The starting design is a nanobody of 113 residues, modelled against a phage ABA sandwich domain-containing protein from Bacillales.

Target sequence: MNKTDSIARRILGWKLNRWDRWYDYEKGVFIHDSEFQPEQNLDHAMIIVEKLEEIGFSYTTNGVSEVSFNDVRAKGETLQQAIINAAYSIIEKISITESGRIWRQIC

Starting nanobody: DVQLQASGGGSVQAGGSLRLSCVASQNLDDFFSIGWYRQVPGSQRERVALIWIRANFRAGSVEGRFTISRDNAKNSIYLQMNNLKPEDSAVYYCRARSIQSYWGQGTQVTVSS

Predicted structure:
Amino acid sequence: MNKTDSIARRILGWKLNRWDRWYDYEKGVFIHDSEFQPEQNLDHAMIIVEKLEEIGFSYTTNGVSEVSFNDVRAKGETLQQAIINAAYSIIEKISITESGRIWRQIC
Amino acid sequence: DVQLQASGGGSVQAGGSLRLSCVASQNLDDFFSIGWYRQVPGSQRERVALIWIRANFRAGSVEGRFTISRDNAKNSIYLQMNNLKPEDSAVYYCRARSIQSYWGQGTQVTVSS
């Protein structure tokens, strides 16, 4: 599972069915894989940013190649890739601190 | 230089309706998304509704009584608020997001019992 799939599952809360269609249980809609390509489409990458802000992260940028979500920083060759890398780093921190979903409440 | 003009606030009795408007100084297609936020004194701004401009995602509101819509010809985004309650009283802001964020001036909504 690549970084984008991990972000869709762990941050956006989507589930992937056997026909390669993501399902958003909060909104009750299907998202085709081609409709979420954040590596190539900044509009799609901003969906990740909006979700992270909704759950309490503060998004900032440093130039065109570095982004931060609170104290989690990442770089990328594009702004889209920096967003993906930072979001994936959040997932990794949650996994490291055991029950991921309570990491923010512990700190 | 992006400017957003929010309007349509006012006083209304509980059960009433208001429609807020946000007019952008440029074409809405220049943005990724536009949203409505509200804030009561002493609290952080909270998002009430969001509409995606270019991505093929459904517009959404966190309140079933509220509906967000757009009119590209008028560079405008609307928030229709129905069945208003006193707890909806707040300053309402629109925000347009591109590489950076732009905020409109707030418009006060006051709902009396």

Residues are numbered sequentially along each chain, without an antibody numbering scheme. Every structure and outcome described here is a model's prediction, and none comes from an experiment.

The nanobody sits against an acidic, largely helical face of the target. From CDR1, its F32 rests on the target's L42, D43 and M46, and its S33 hydrogen-bonds to E50. Framework residue R47 forms salt bridges with the target's E50 and E54. In CDR3, R95 pairs with the target's E53, while R97 pairs with E50 and E53 and lies against M46.

CDR2 covers much of the remaining site. The binder's L50 touches E50, W52 lies across M46, I47 and E50, R54 pairs with D43, and N56 hydrogen-bonds to E35. Its F57 meets the target's W14, I31 and I47, and its R58 leans on V29. Every substitution below is made in the nanobody.

What happens if R97 in CDR3 becomes an aromatic residue? R97Y is predicted to be very harmful. The arginine reaches the target's M46, E50 and E53, whereas the mutant cannot be placed on the target with confidence. Tyrosine has bulk but no positive charge to offer the glutamates, which may be the difficulty.

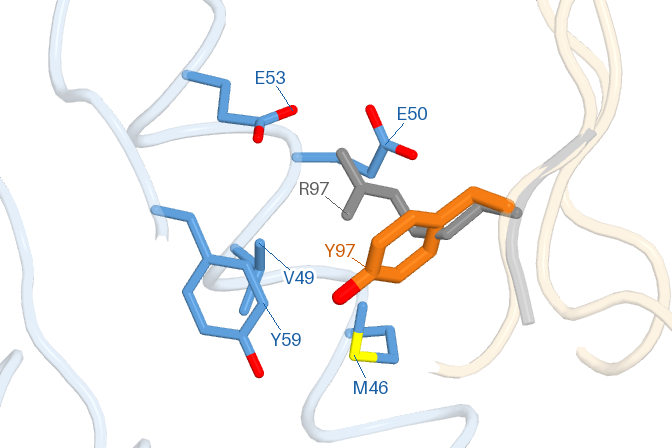
R97Y laid onto the earlier design's pose near target M46, E50 and E53, with the old side chain gray, the new one orange and target residues blue. Throughout, dashed lines are the polar contacts of just the one model drawn; the description keeps to bonds found in a majority of the models.

How does a small polar side chain fare in the same place? R97S is also predicted to be very harmful. Again no reliable arrangement emerges, so there are no new contacts to inspect. Serine is short and neutral, and presumably cannot replace the salt bridges to the target's E50 and E53. The starting design stands.

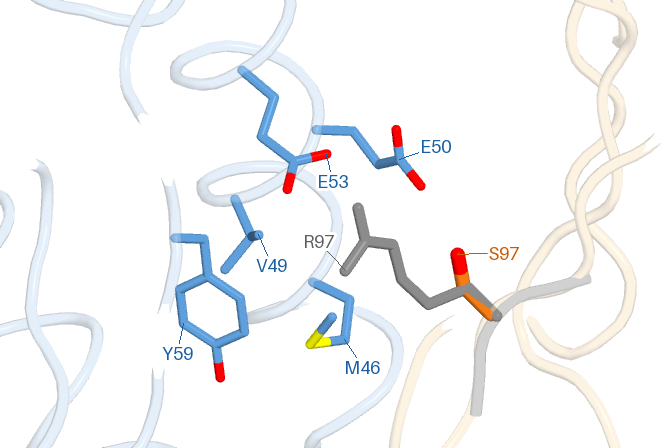
R97S overlaid on the earlier design's pose, with target M46, E50, E53 and Y59.

What does enlarging A55 in CDR2 do? A55I is predicted to be helpful, and this mutant becomes the best design so far. Alanine only grazes the target's D43 and H44, while isoleucine settles against both and reaches I47. The branched hydrocarbon probably fills space left open along the helix. The gain comes even though the binder's N56 loses its hydrogen bond to E35 and R97 leaves M46.

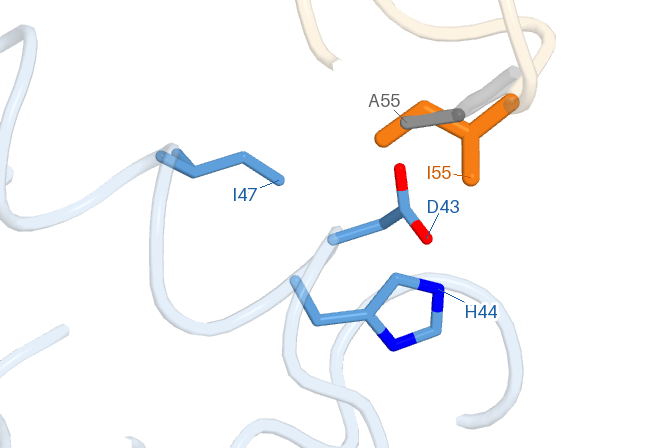
A55I beside the target's D43, H44 and I47.

And if S33T in CDR1 is combined with I99Y in CDR3? The pair is predicted to be helpful, and both substitutions are carried forward. Threonine keeps serine's hydrogen bond to the target's E50 and also presses against that residue, plausibly through its extra methyl group. Tyrosine lies on the target's L42 and L79, which isoleucine only brushes. Elsewhere, the binder's R95 gains a salt bridge to E50, and R97 stops nestling against E50 but remains paired with it. This mutant alone cannot tell us which substitution matters more.

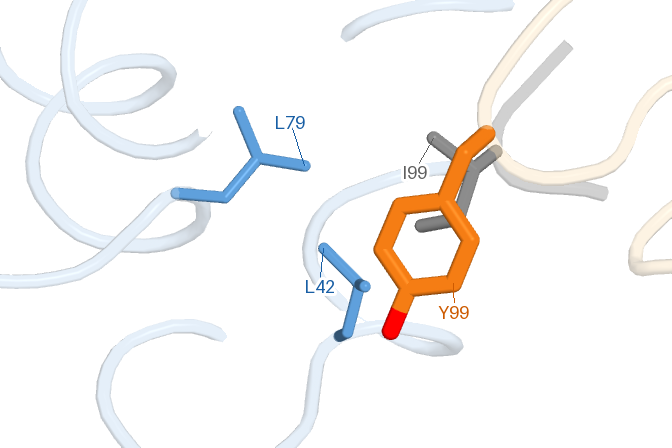
I99Y with the target's L42 and L79.

Can tyrosine stand in for R58 in CDR2? The prediction for R58Y is that it is very harmful. In the best design so far, the arginine lies against the target's K27. The tyrosine makes no lasting contact, and the whole nanobody sits differently. The long, flexible arginine may help set its position, although that modest contact does not explain so large a loss.

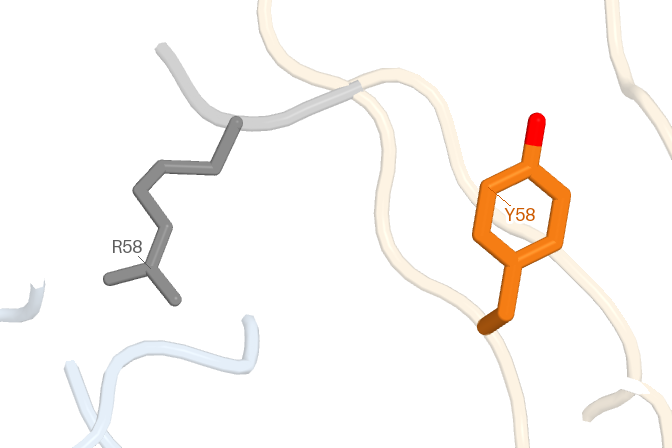
R58Y, with the old binder laid onto the new pose and no target residue near enough to draw.

What about leucine there? R58L is likewise predicted to be very harmful. The model finds no dependable placement for the mutant, so nothing can be seen replacing the contact with the target's K27. Both an aromatic and an aliphatic replacement fare badly, suggesting that arginine's reach or charge matters here. R58 stays.

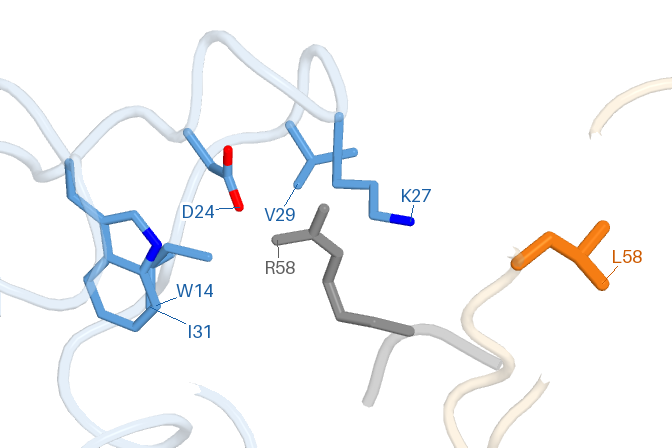
R58L placed on the earlier design's pose, near target W14, D24, K27, V29 and I31.

Does a compact hydrophobic residue suit position 97? R97V is predicted to be very harmful. Where arginine forms salt bridges with the target's E50 and E53, valine merely skims M46, E50 and Y59. It seems too short to make much of the nonpolar surface, and it leaves the glutamates with one less charged partner.

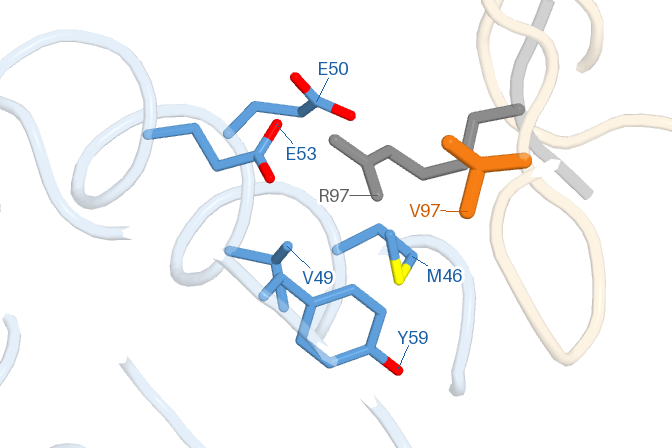
R97V among the target's M46, V49, E50, E53 and Y59.

What if F32Y in CDR1 accompanies R97S? Together they are predicted to be very harmful. The binder's F32 normally covers the target's L42, D43 and M46, and R97 pairs with E50 and E53, but this mutant has no trustworthy docked structure. R97S by itself does similar damage in the starting design, so it could account for the result, leaving the effect of F32Y open.

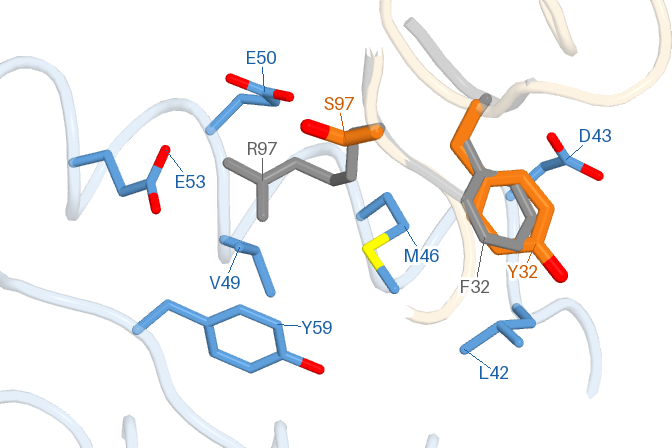
F32Y and R97S on the earlier design's pose, with target L42, D43, M46, E50 and E53.

Suppose position 97 keeps a long, flexible side chain but loses its charge? R97M is predicted to be harmful, though less severely than the other replacements there. Methionine lies against the target's Y59, and the salt bridges to E50 and E53 are gone. That nonpolar contact may recover part of the loss. Still, every neutral residue tried falls short of arginine, which points to its charge as important.

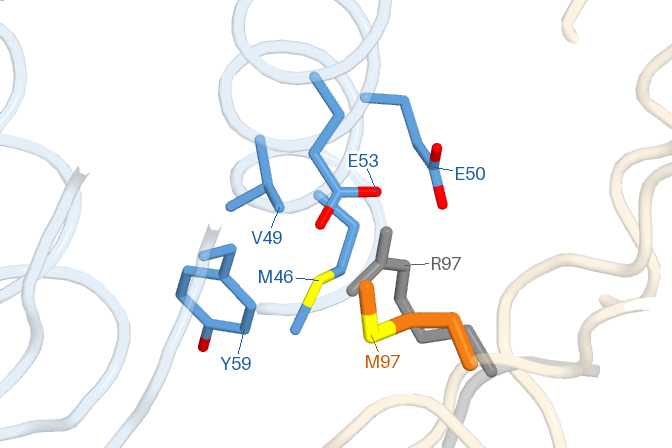
R97M near the target's E50, E53 and Y59.

What follows from returning position 55 to alanine, now that T33 and Y99 are present? I55A is predicted to be very harmful. Isoleucine's contacts with the target's D43, H44 and I47 shrink to a glancing touch on D43, and the binder's R95 loses its salt bridge to E50. This agrees with the earlier gain, and suggests that filling this space also steadies other parts of the interface. I55 remains.

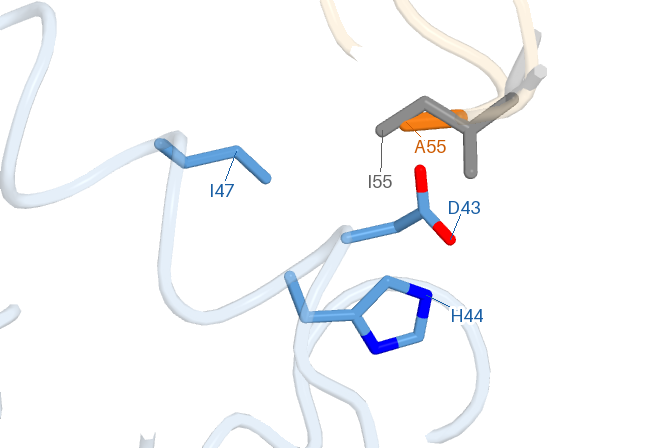
I55A next to the target's D43, H44 and I47.

What does F32Y do on its own? It is predicted to be harmful, so F32 is retained. Tyrosine touches the same target residues as phenylalanine, L42, D43 and M46, and the contacts therefore do not explain the decline. One possibility is that the added hydroxyl sits poorly in a partly nonpolar patch.

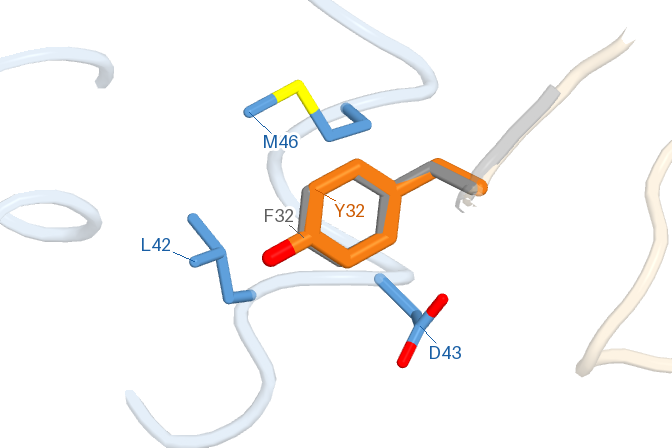
F32Y against the target's L42, D43 and M46.

How do F57R and R58Y behave together in CDR2? This combination is predicted to be very harmful. Beforehand, the binder's F57 rests on the target's I47 and R58 on K27; afterwards, the model cannot settle on a way to dock the nanobody. An arginine one position earlier does not rescue R58Y. Since R58Y is already so damaging alone, we cannot judge F57R separately.

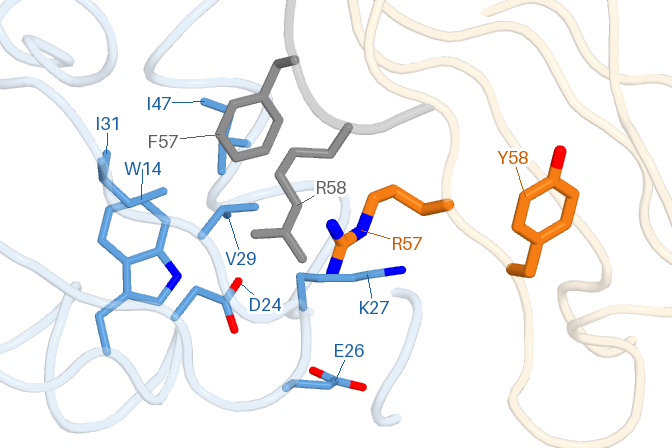
F57R and R58Y superimposed on the earlier design's pose, with target W14, K27, V29, I31 and I47.

What comes of trimming the rings at positions 57 and 99 with F57L and Y99G? The mutant is predicted to be very harmful. Leucine still meets the target's I47, but glycine gives up tyrosine's hold on L42 and L79, and the binder's W52 loses contact with M46. Reduced nonpolar coverage or a more flexible CDR3 could be responsible. Neither substitution is tested alone, so the blame cannot be assigned.

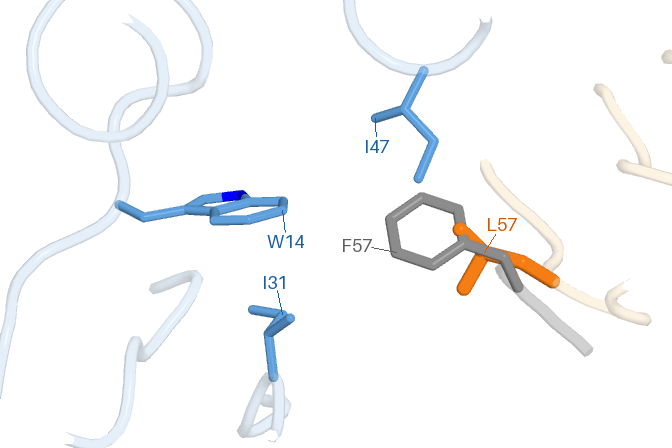
F57L with the target's W14, I31 and I47.

What if Y99 alone reverts to isoleucine? Y99I is predicted to be harmless, with no clear gain either, so the best design so far keeps Y99. Close contact with the target's L42 and L79 fades to a light touch at little apparent cost. Because this mutant still carries T33, the earlier gain from S33T with I99Y probably owes more to the threonine. A visible new contact need not be the source of an improvement.

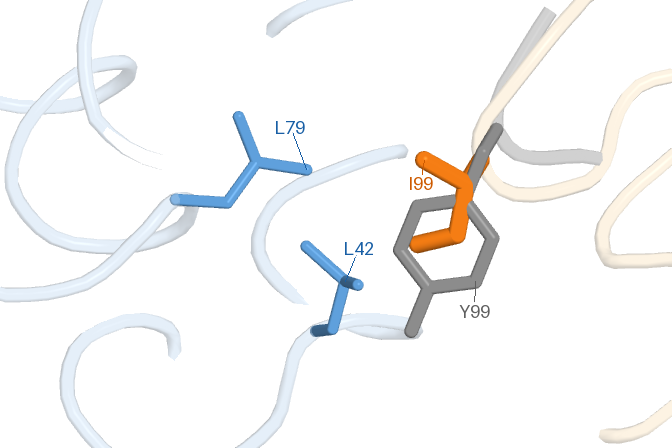
Y99I beside the target's L42 and L79.

How does a smaller aromatic residue do in place of W52 in CDR2? W52Y is predicted to be helpful and gives a new best design so far. Tryptophan lies over the target's M46, I47 and E50, while tyrosine keeps I47 and E50 and lets go of M46. The contacts alone do not account for the gain. Perhaps the narrower ring, with its polar tip, fits more comfortably where nonpolar and acidic residues meet.

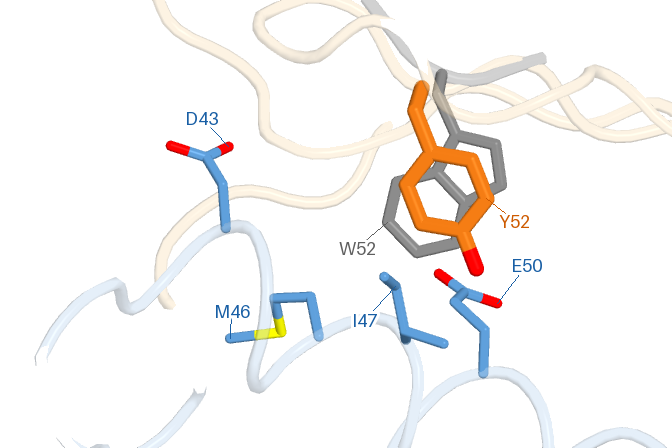
W52Y near the target's D43, M46, I47 and E50.

What happens with T33S and Y52G together? They are predicted to be very harmful, and neither is kept. Both original side chains contact the target's E50, with Y52 also covering I47, and the mutant has no convincing position on the target. Serine at 33 is compatible with docking in the starting design, so removing the ring at 52 is the likelier cause, though the substitutions are not separated here.

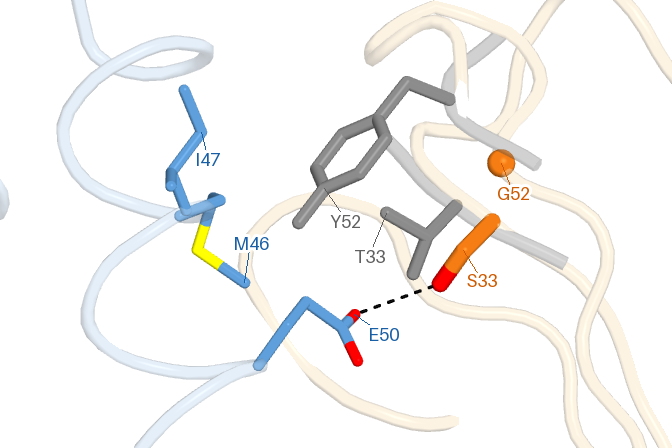
Y52G and T33S laid onto the earlier design's pose, with target M46, I47 and E50.

And what of Y99V with Q100G in CDR3? This pair is predicted to be harmless, leaving the best design so far in place. Valine loses tyrosine's contact with the target's L42 and L79, and position 100 has no persistent contact as either glutamine or glycine. The binder's R58 also slips off the target's V29. As with Y99I, the result suggests that this end of CDR3 contributes little.

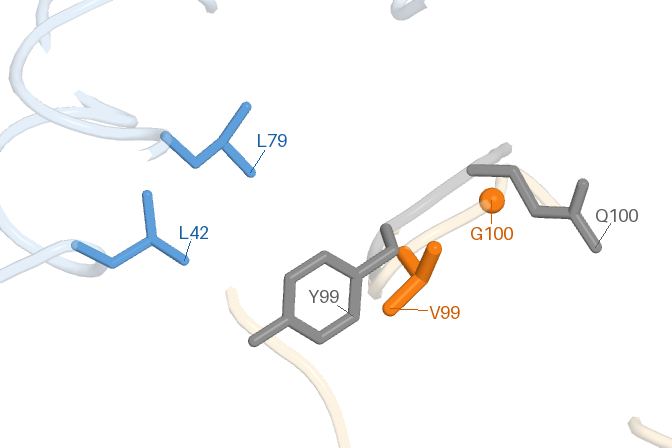
Y99V and Q100G, shown with the target's L42 and L79.

The best design overall carries S33T, W52Y, A55I and I99Y. It is predicted to be a large improvement on the start, with a confidently modelled interface.

Final nanobody: DVQLQASGGGSVQAGGSLRLSCVASQNLDDFFTIGWYRQVPGSQRERVALIYIRINFRAGSVEGRFTISRDNAKNSIYLQMNNLKPEDSAVYYCRARSYQSYWGQGTQVTVSS

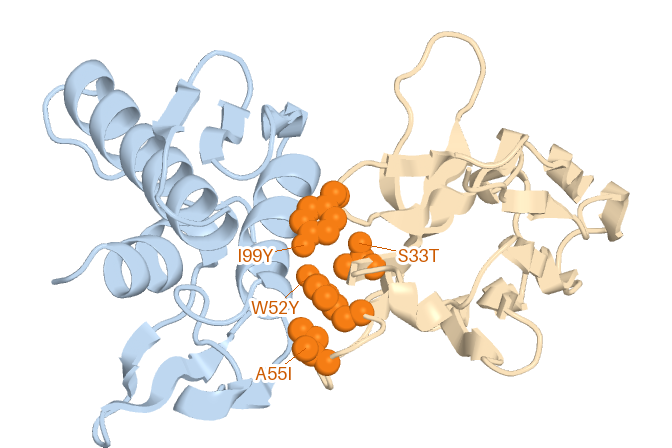
The whole final complex, with the target pale blue, the binder pale orange and the side chains that differ from the start as orange spheres.

So what does this target want from a binder? The predictions favor positive charge facing its acidic helix. The binder's R97 is the clearest case, pairing with E50 and E53, and tyrosine, serine, valine and methionine all do worse there. R95 joins it on those glutamates, R47 pairs with E50 and E54, and R54 with D43, although these arginines are not varied. Arginine is also favored at 58, by the target's K27 and V29, for less evident reasons.

Around those charges, the predictions favor closely fitted side chains: isoleucine at 55 against D43, H44 and I47, tyrosine at 52 over I47 and E50, phenylalanine at 32 on L42, D43 and M46, and probably threonine at 33 on E50. F57, on W14 and I47, is prudent to keep, though it is only changed in combination. Position 99 tolerates tyrosine, isoleucine or valine. The changes to avoid are neutral residues at 97, tyrosine or leucine at 58, alanine at 55 and tyrosine at 32, while glycine at 52 or 99 remains suspect.